Student: The target is a bacterial MarR family transcriptional regulator.

Target sequence: MAVKIARIYDAKEEKGVRVLTDRVWPRGVSKEDANLDHWLKEVAPTSDLRKWFNHDPQLFGAFKEKYEKELRENDDQKEAFEELKQIVKESKQDVLLLFAAKDTEHNQAVILKDLLDNQ

Starting minibinder: HLNLSAEERAARRVYLRRLRRRLRLRRYQYILRYRAQGGRNPAIAAMIEYHWRLIGQVDAQLDELDEMDAAQ

Co-folded model of the target and the binder:
């Protein structure tokens, strides 16, 4: 089983355990098209961190460090990440981490995949 | 709820998080049932939607607790 990431707007036909990793529902996506198995909104970066990052690739290194710290230290995010790890461990299918951001290389799903691959 | 103590807010947060987890698991069980029956059973689809709504209500209550904590 593998952990994959995909932009939710491009992933309608992608199969697997579908997990939305954004805190806010993606604009213009119906529940039917999302076809989510899980919405683990608490695993997402805090709203303050997301606003600070503002999708700026030059901040991604610092964003990663801050986000990883949130996942270790904030109770809600830590519990959500443990739940995500359990989903991956027990899944018989690939796990698809979905995100809304236009930048497919600099977002929270990239960071989550890296953490899950290296545990 | 202007008068909830920090201890009361913490206890309510624990309760709501556990409730949300149970609702998420039940919704997923209905999703699995729905798919096993060919993805066409409207009664099961309604249960999936119902649990989605309940999860949203619990999320809103948790957001209110976060607002109370920020105001304290």
């Amino acid at each position: 089983m593998a952990v994959k990431i995909a932009r939710i707007y491009d992933a309608k036909e992608e199969k697997g355990v579908r997990v939305l990793t954004d805190r806010v529902w993606p604009r213009g996506v119906s529940k039917e098209d999302a076809n989510l198995d899980h919405w683990l909104k608490e695993v997402a970066p805090t709203s303050d961190l997301r606003k600070w990052f503002n999708h700026d690739p030059q901040l991604f290194g610092a964003f990663k460090e801050k986000y990883e710290k949130e996942l270790r230290e904030n109770d809600d995010q830590k519990e959500a990440f443990e739940e995500l790890k359990q989903i991956v461990k027990e899944s018989k299918q690939d796990v698809l981490l979905l995100f809304a951001a236009k930048d497919t290389e600099h977002n929270q799903a990239v960071i989550l995949k890296d953490l899950l691959d290296n545990q | 709820h202007l008068n909830l103590s920090a201890e009361e807010r913490a206890a309510r947060r624990v309760y709501l998080r556990r409730l949300r987890r149970r609702l998420r698991l039940r919704r997923y069980q209905y999703i699995l049932r729905y798919r096993a029956q060919g993805g066409r059973n409207p009664a099961i689809a309604a249960m999936i939607e119902y649990h989605w709504r309940l999860i949203g209500q619990v999320d809103a209550q948790l957001d209110e607790l976060d607002e109370m904590d920020a105001a304290q």

All structures and binding changes here are computed predictions, not experimental observations.

What does the binder substitution Asp63 to Glu do?

Tutor: It is predicted to be neutral. Asp63, on helix 2, has no steady partner, and the variant cannot be placed reliably on the target. The starting design remains the reference, the best so far, on which each step builds.

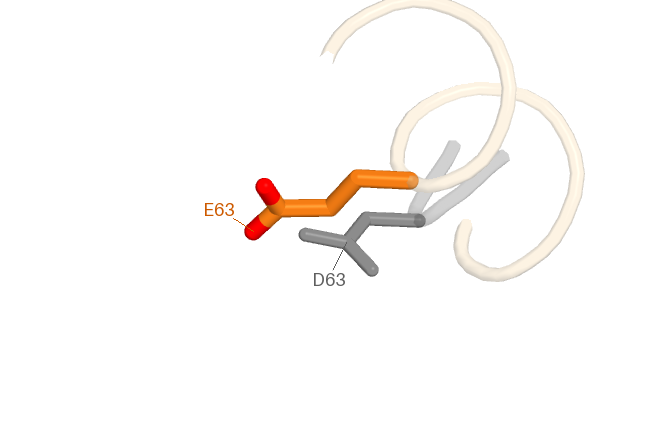
Asp63 to Glu, old side chain gray and new orange, with no target residue (blue in other close-ups) near enough to draw. Only one of the repeated predictions is pictured each time, with dashes for its possible hydrogen bonds; some don't hold up in repeat predictions, and the text doesn't count them.

Student: And Trp52 to Gln?

Tutor: Predicted affinity decreases. From helix 2, Trp52 rests against the target's Trp25, Lys31 and Trp39. The variant's placement is uncertain, but a smaller, polar amide probably cannot replace that broad aromatic surface.

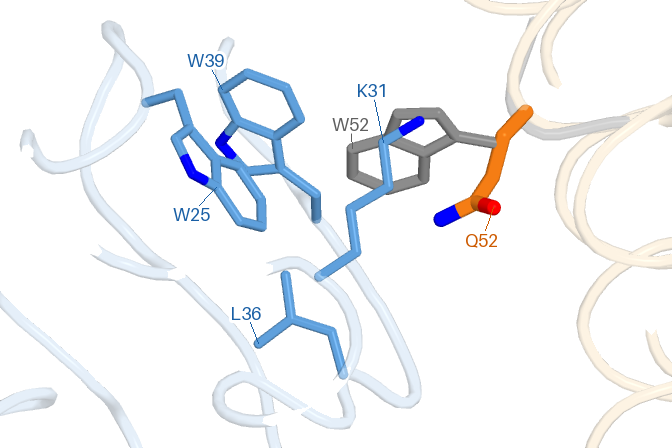
Trp52 to Gln, overlaid on the earlier pose, with target Trp25, Lys31, Leu36 and Trp39.

Student: What about Arg20 to Val?

Tutor: The calculation disfavors it. Arg20, on helix 1, lies against target Glu42 and forms a salt bridge with it. Valine has neither the charge nor the reach, a plausible cost, though no dependable pose emerges.

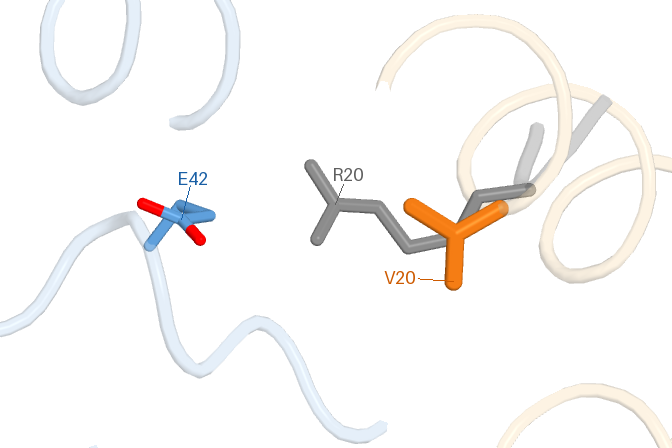
Arg20 to Val, with target Glu42.

Student: How does Trp52 to Tyr fare?

Tutor: It is inferior by the score, and its binding mode is unresolved. Tyrosine is still aromatic, so the patch around target Trp25 and Trp39 seems to want the size or shape of tryptophan's double ring.

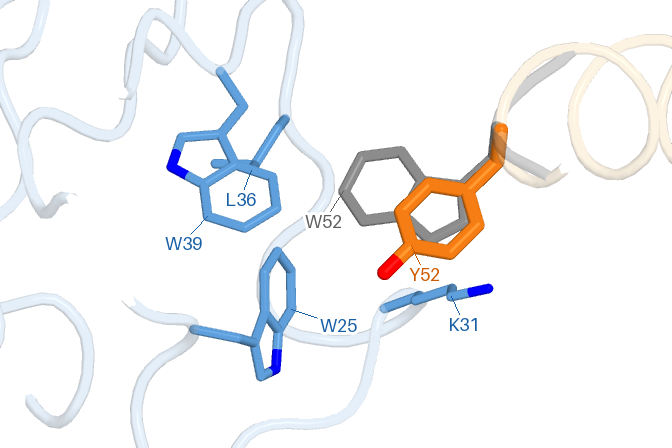
Trp52 to Tyr, overlaid on the earlier pose, with target Trp25, Lys31, Leu36 and Trp39.

Student: Suppose Gln37 to Glu comes with Glu49 to Asp?

Tutor: The pair is predicted to be deleterious. The binder's Gln37 has no lasting contact, while Glu49, on helix 2, bridges to target Lys31. The shorter aspartate might not reach, but the pose is uncertain and this step cannot separate the substitutions.

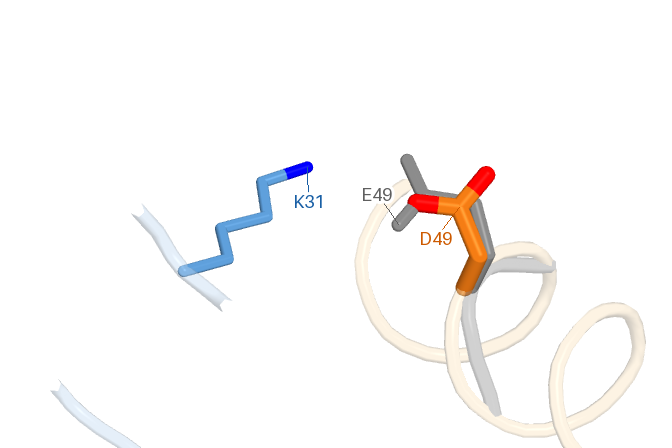
Glu49 to Asp, overlaid on the earlier pose, with target Lys31.

Student: What happens with Tyr28 to Asn?

Tutor: It is predicted to be damaging. The tyrosine ring, on helix 1, leans on target Asp37 and His38. Asparagine presumably covers less of that loop, although its position is unclear.

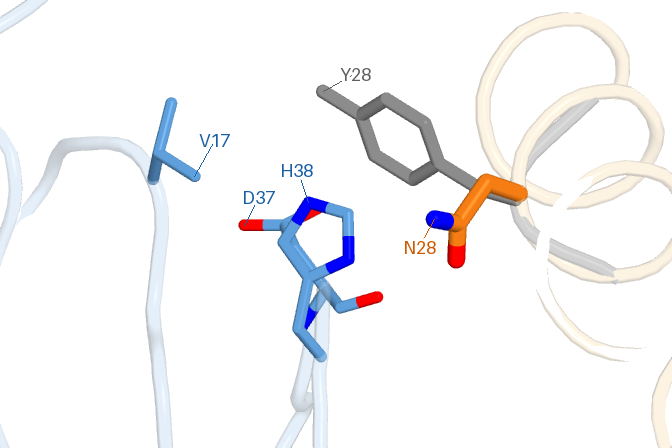
Tyr28 to Asn, overlaid on the earlier pose, with target Val17, Asp37 and His38.

Student: And Arg27 to Met?

Tutor: This is disfavored by the calculation. Arg27, on helix 1, only grazes target Leu36 and Asp37, and the variant has no reliable placement, so contacts explain little. Positive charge near that aspartate may matter.

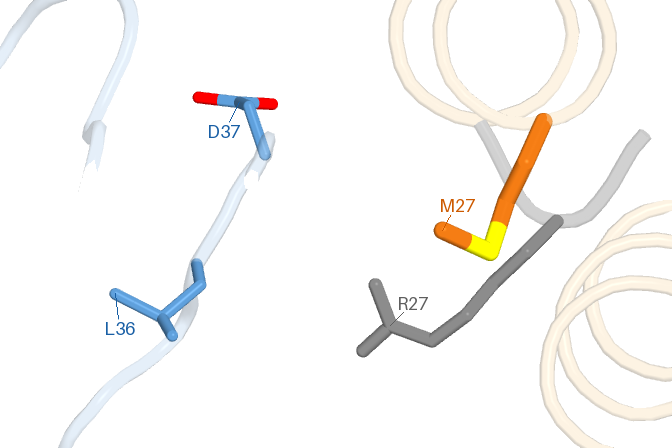
Arg27 to Met, with target Leu36 and Asp37.

Student: What does Asp59 to Ser do?

Tutor: Predicted affinity increases, making this the reference. Asp59, on helix 2, bridges to target Lys41 but also sits near the negative Glu42. Serine gives up the bridge and just brushes Glu42, while binder Arg24 gains contact with target Leu40. Relieving the repulsion probably outweighs the lost attraction.

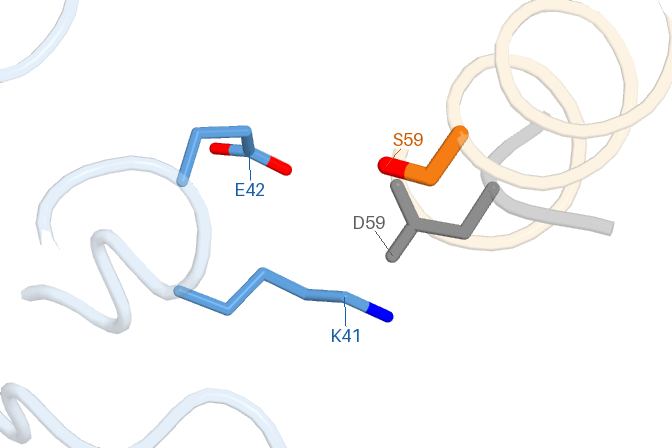
Asp59 to Ser, with target Lys41 and Glu42.

Student: How about Arg17 to Asn with Glu49 to Trp?

Tutor: That design is far inferior by the score. Arg17, on helix 1, lies across target Asp75, Asp76 and Glu79, bridging to the latter two, and Glu49 pairs with target Lys31. Both binder charges vanish and no clear pose remains. Either substitution, or both, could be responsible.

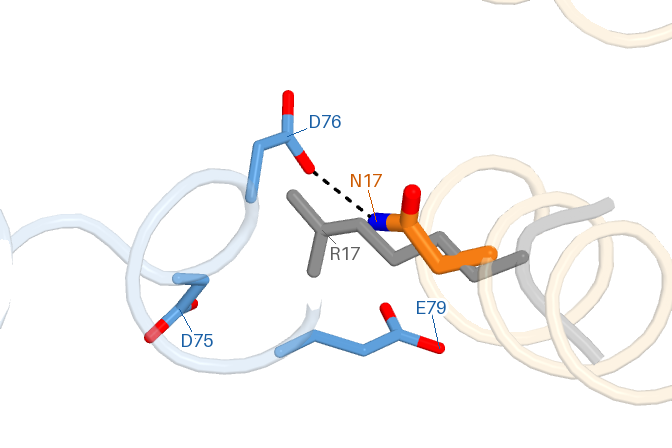
Arg17 to Asn, with target Asp75, Asp76 and Glu79.

Student: And Arg20 to Ile?

Tutor: It is predicted to be deleterious. Isoleucine hardly reaches target Glu42, and the salt bridge is gone. Binder Ser59 gains a hydrogen bond to target Lys41, but binder Arg24 comes away from target Leu40. The losses apparently dominate in this design.

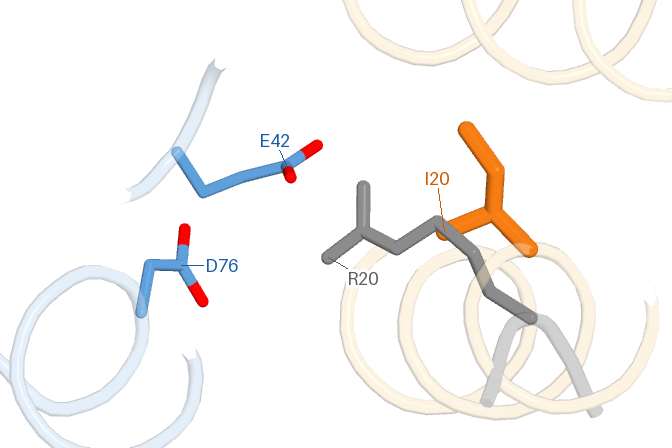
Arg20 to Ile, with target Glu42 and Asp76.

Student: What comes of Leu62 to Phe?

Tutor: It is predicted to be beneficial and joins the reference. Leu62, on helix 2, makes no consistent contact, whereas the larger ring just reaches target Asp76. It may add a little buried surface, though so light a touch is a thin explanation.

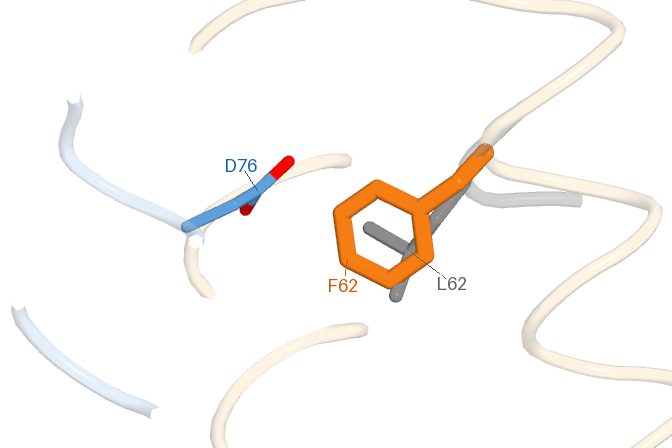
Leu62 to Phe, with target Asp76.

Student: And Gly56 to Met?

Tutor: It is predicted to be tolerated, without gain, so the reference keeps glycine. Methionine reaches from helix 2 to target Trp39, where glycine has no contact, and binder Arg21 settles against target Glu83. Extra contact does not guarantee higher predicted affinity.

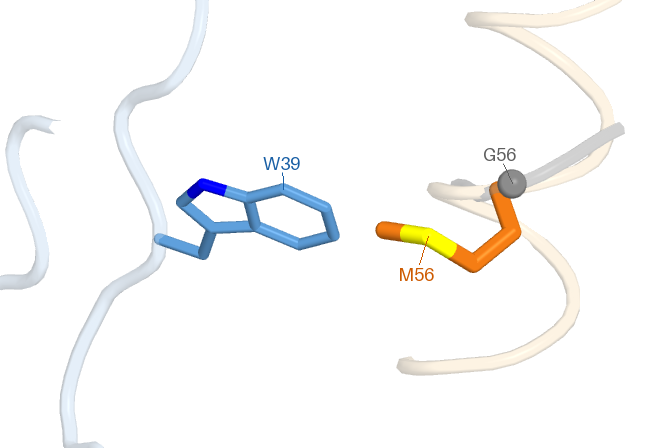
Gly56 to Met, with target Trp39.

Student: What about Arg21 to Leu?

Tutor: Predicted affinity decreases sharply. In the reference, Arg21 on helix 1 forms a salt bridge with target Glu79. The variant cannot be positioned with confidence, but a short hydrophobic side chain likely suits this acidic helix poorly.

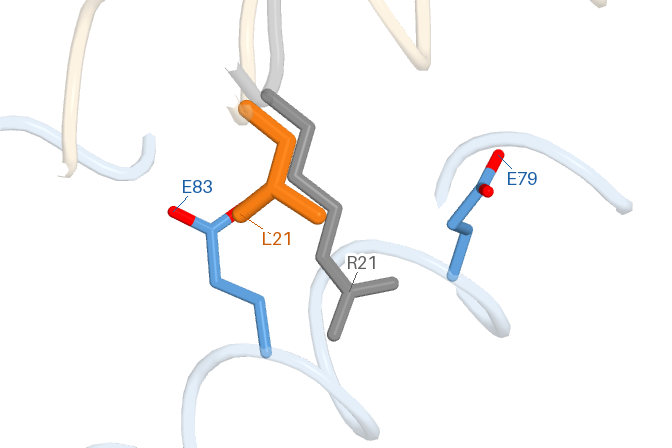
Arg21 to Leu, with target Glu79 and Glu83.

Student: How does Ile31 to Ala fare with Glu49 to Asp?

Tutor: The calculation strongly disfavors the pair. Ile31, on helix 1, rests on target Asp37, and Glu49 bridges to target Lys31. Shortening both could weaken both contacts, but the new arrangement is uncertain and their shares are unknown.

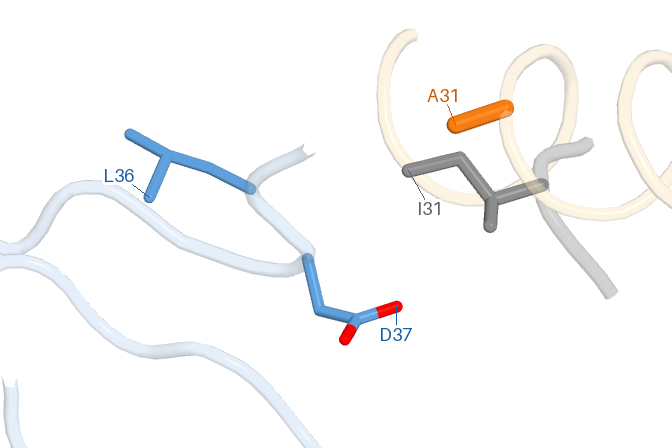
Ile31 to Ala, with target Leu36 and Asp37.

Student: And Arg20 to Ile together with Asp63 to Glu?

Tutor: The combination is superior by the score, and both are carried forward. Arg20's bridges to target Glu42 and Asp76 give way to a faint touch on Glu42. Glu63, however, bridges to target Lys41, which the shorter aspartate does not. Binder Arg13 also gains a bridge to target Asp76, binder Phe62 settles against that residue, and binder Arg21 meets target Glu83.

On earlier references, Ile20 alone is disfavored and Glu63 alone is neutral. The benefit may therefore depend on their pairing or on the substitutions adopted since.

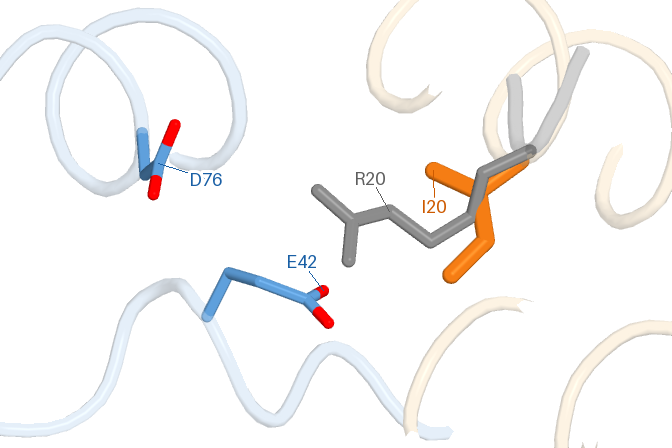
Arg20 to Ile, with target Glu42 and Asp76.

Student: What do Leu25 to His and Gly39 to Lys do?

Tutor: Together they are predicted to be advantageous, and both enter the reference. Binder position 25 is on helix 1 and position 39 is in a loop. Neither engages the target steadily before or after, so contacts do not explain the gain, and neither can take sole credit.

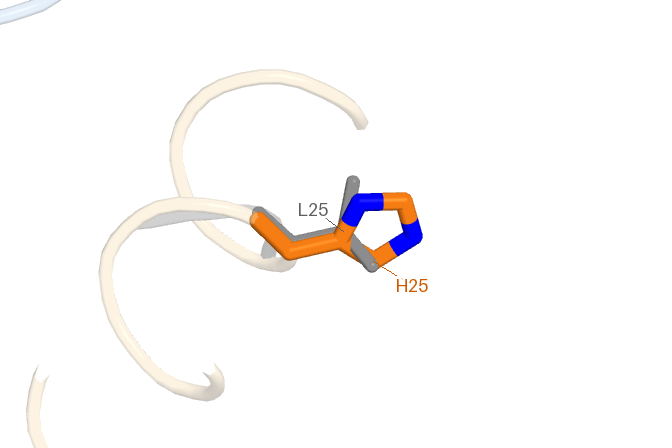
Leu25 to His, with no target residue near enough to draw.

Student: What about Gln37 to Glu alone?

Tutor: It is predicted to be neutral and is not kept. Neither side chain finds a steady target partner from this helix 1 position. That points to Glu49 to Asp as the cost in their earlier pairing, although the reference has since changed.

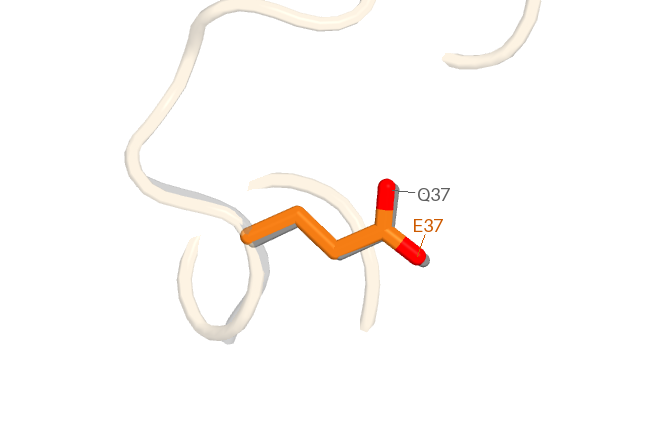
Gln37 to Glu, with no target residue near enough to draw.

Student: And His1 to Ser with Gln57 to Glu?

Tutor: Predicted affinity is essentially unchanged, so the reference stands. One position is the binder's N-terminus and the other is on helix 2, and neither holds a target contact in either version.

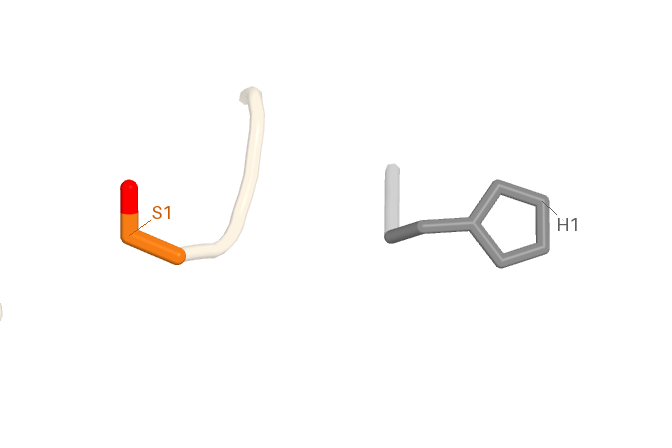
His1 to Ser, with the old binder overlaid on the new pose and no target residue near enough to draw.

Student: Which design is best overall?

Tutor: The current reference, far superior to the start by the score. It carries Arg20 to Ile, Leu25 to His, Gly39 to Lys, Asp59 to Ser, Leu62 to Phe and Asp63 to Glu, and its interface is confidently modelled.

Final sequence: HLNLSAEERAARRVYLRRLIRRLRHRRYQYILRYRAQGKRNPAIAAMIEYHWRLIGQVSAQFEELDEMDAAQ

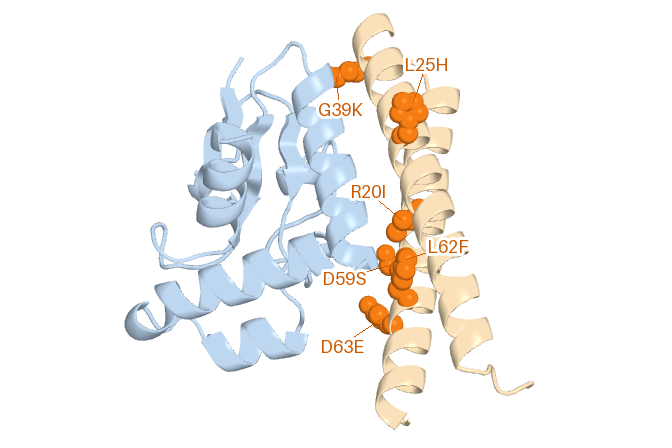
The whole final complex, target pale blue and binder pale orange, with side chains that differ from the start as orange spheres.

Student: So what does this target want from a binder?

Tutor: On helix 1, the predictions favor long, positive side chains facing the target's acids. Binder Arg13 and Arg17 pair with Asp76, Arg21 with Glu79, Arg24 with Glu42 and Glu83, and Arg35 with Asp37. Arg24 and Arg27 also hydrogen-bond to the target backbone at Trp39 and Asp37, respectively, while the ring of Tyr28 covers target Asp37 and His38. Arg13, Arg24 and Arg35 are never varied, so their case rests on modelled contacts alone.

On helix 2, they favor tryptophan at 52 against target Trp25, Lys31 and Trp39, and glutamates at 49 and 63 to reach target Lys31 and Lys41. A small, neutral serine suits 59, and phenylalanine suits 62.

They argue against shrinking the binder's Trp52 or Tyr28, replacing Arg21 or Arg27 with hydrophobic residues, or putting aspartate at 59 beside target Glu42. Arg17, Ile31 and Glu49 also look worth keeping, though that evidence comes from paired substitutions. Giving up Arg20 is favored only alongside Glu63, in a design that already has Ser59 and Phe62.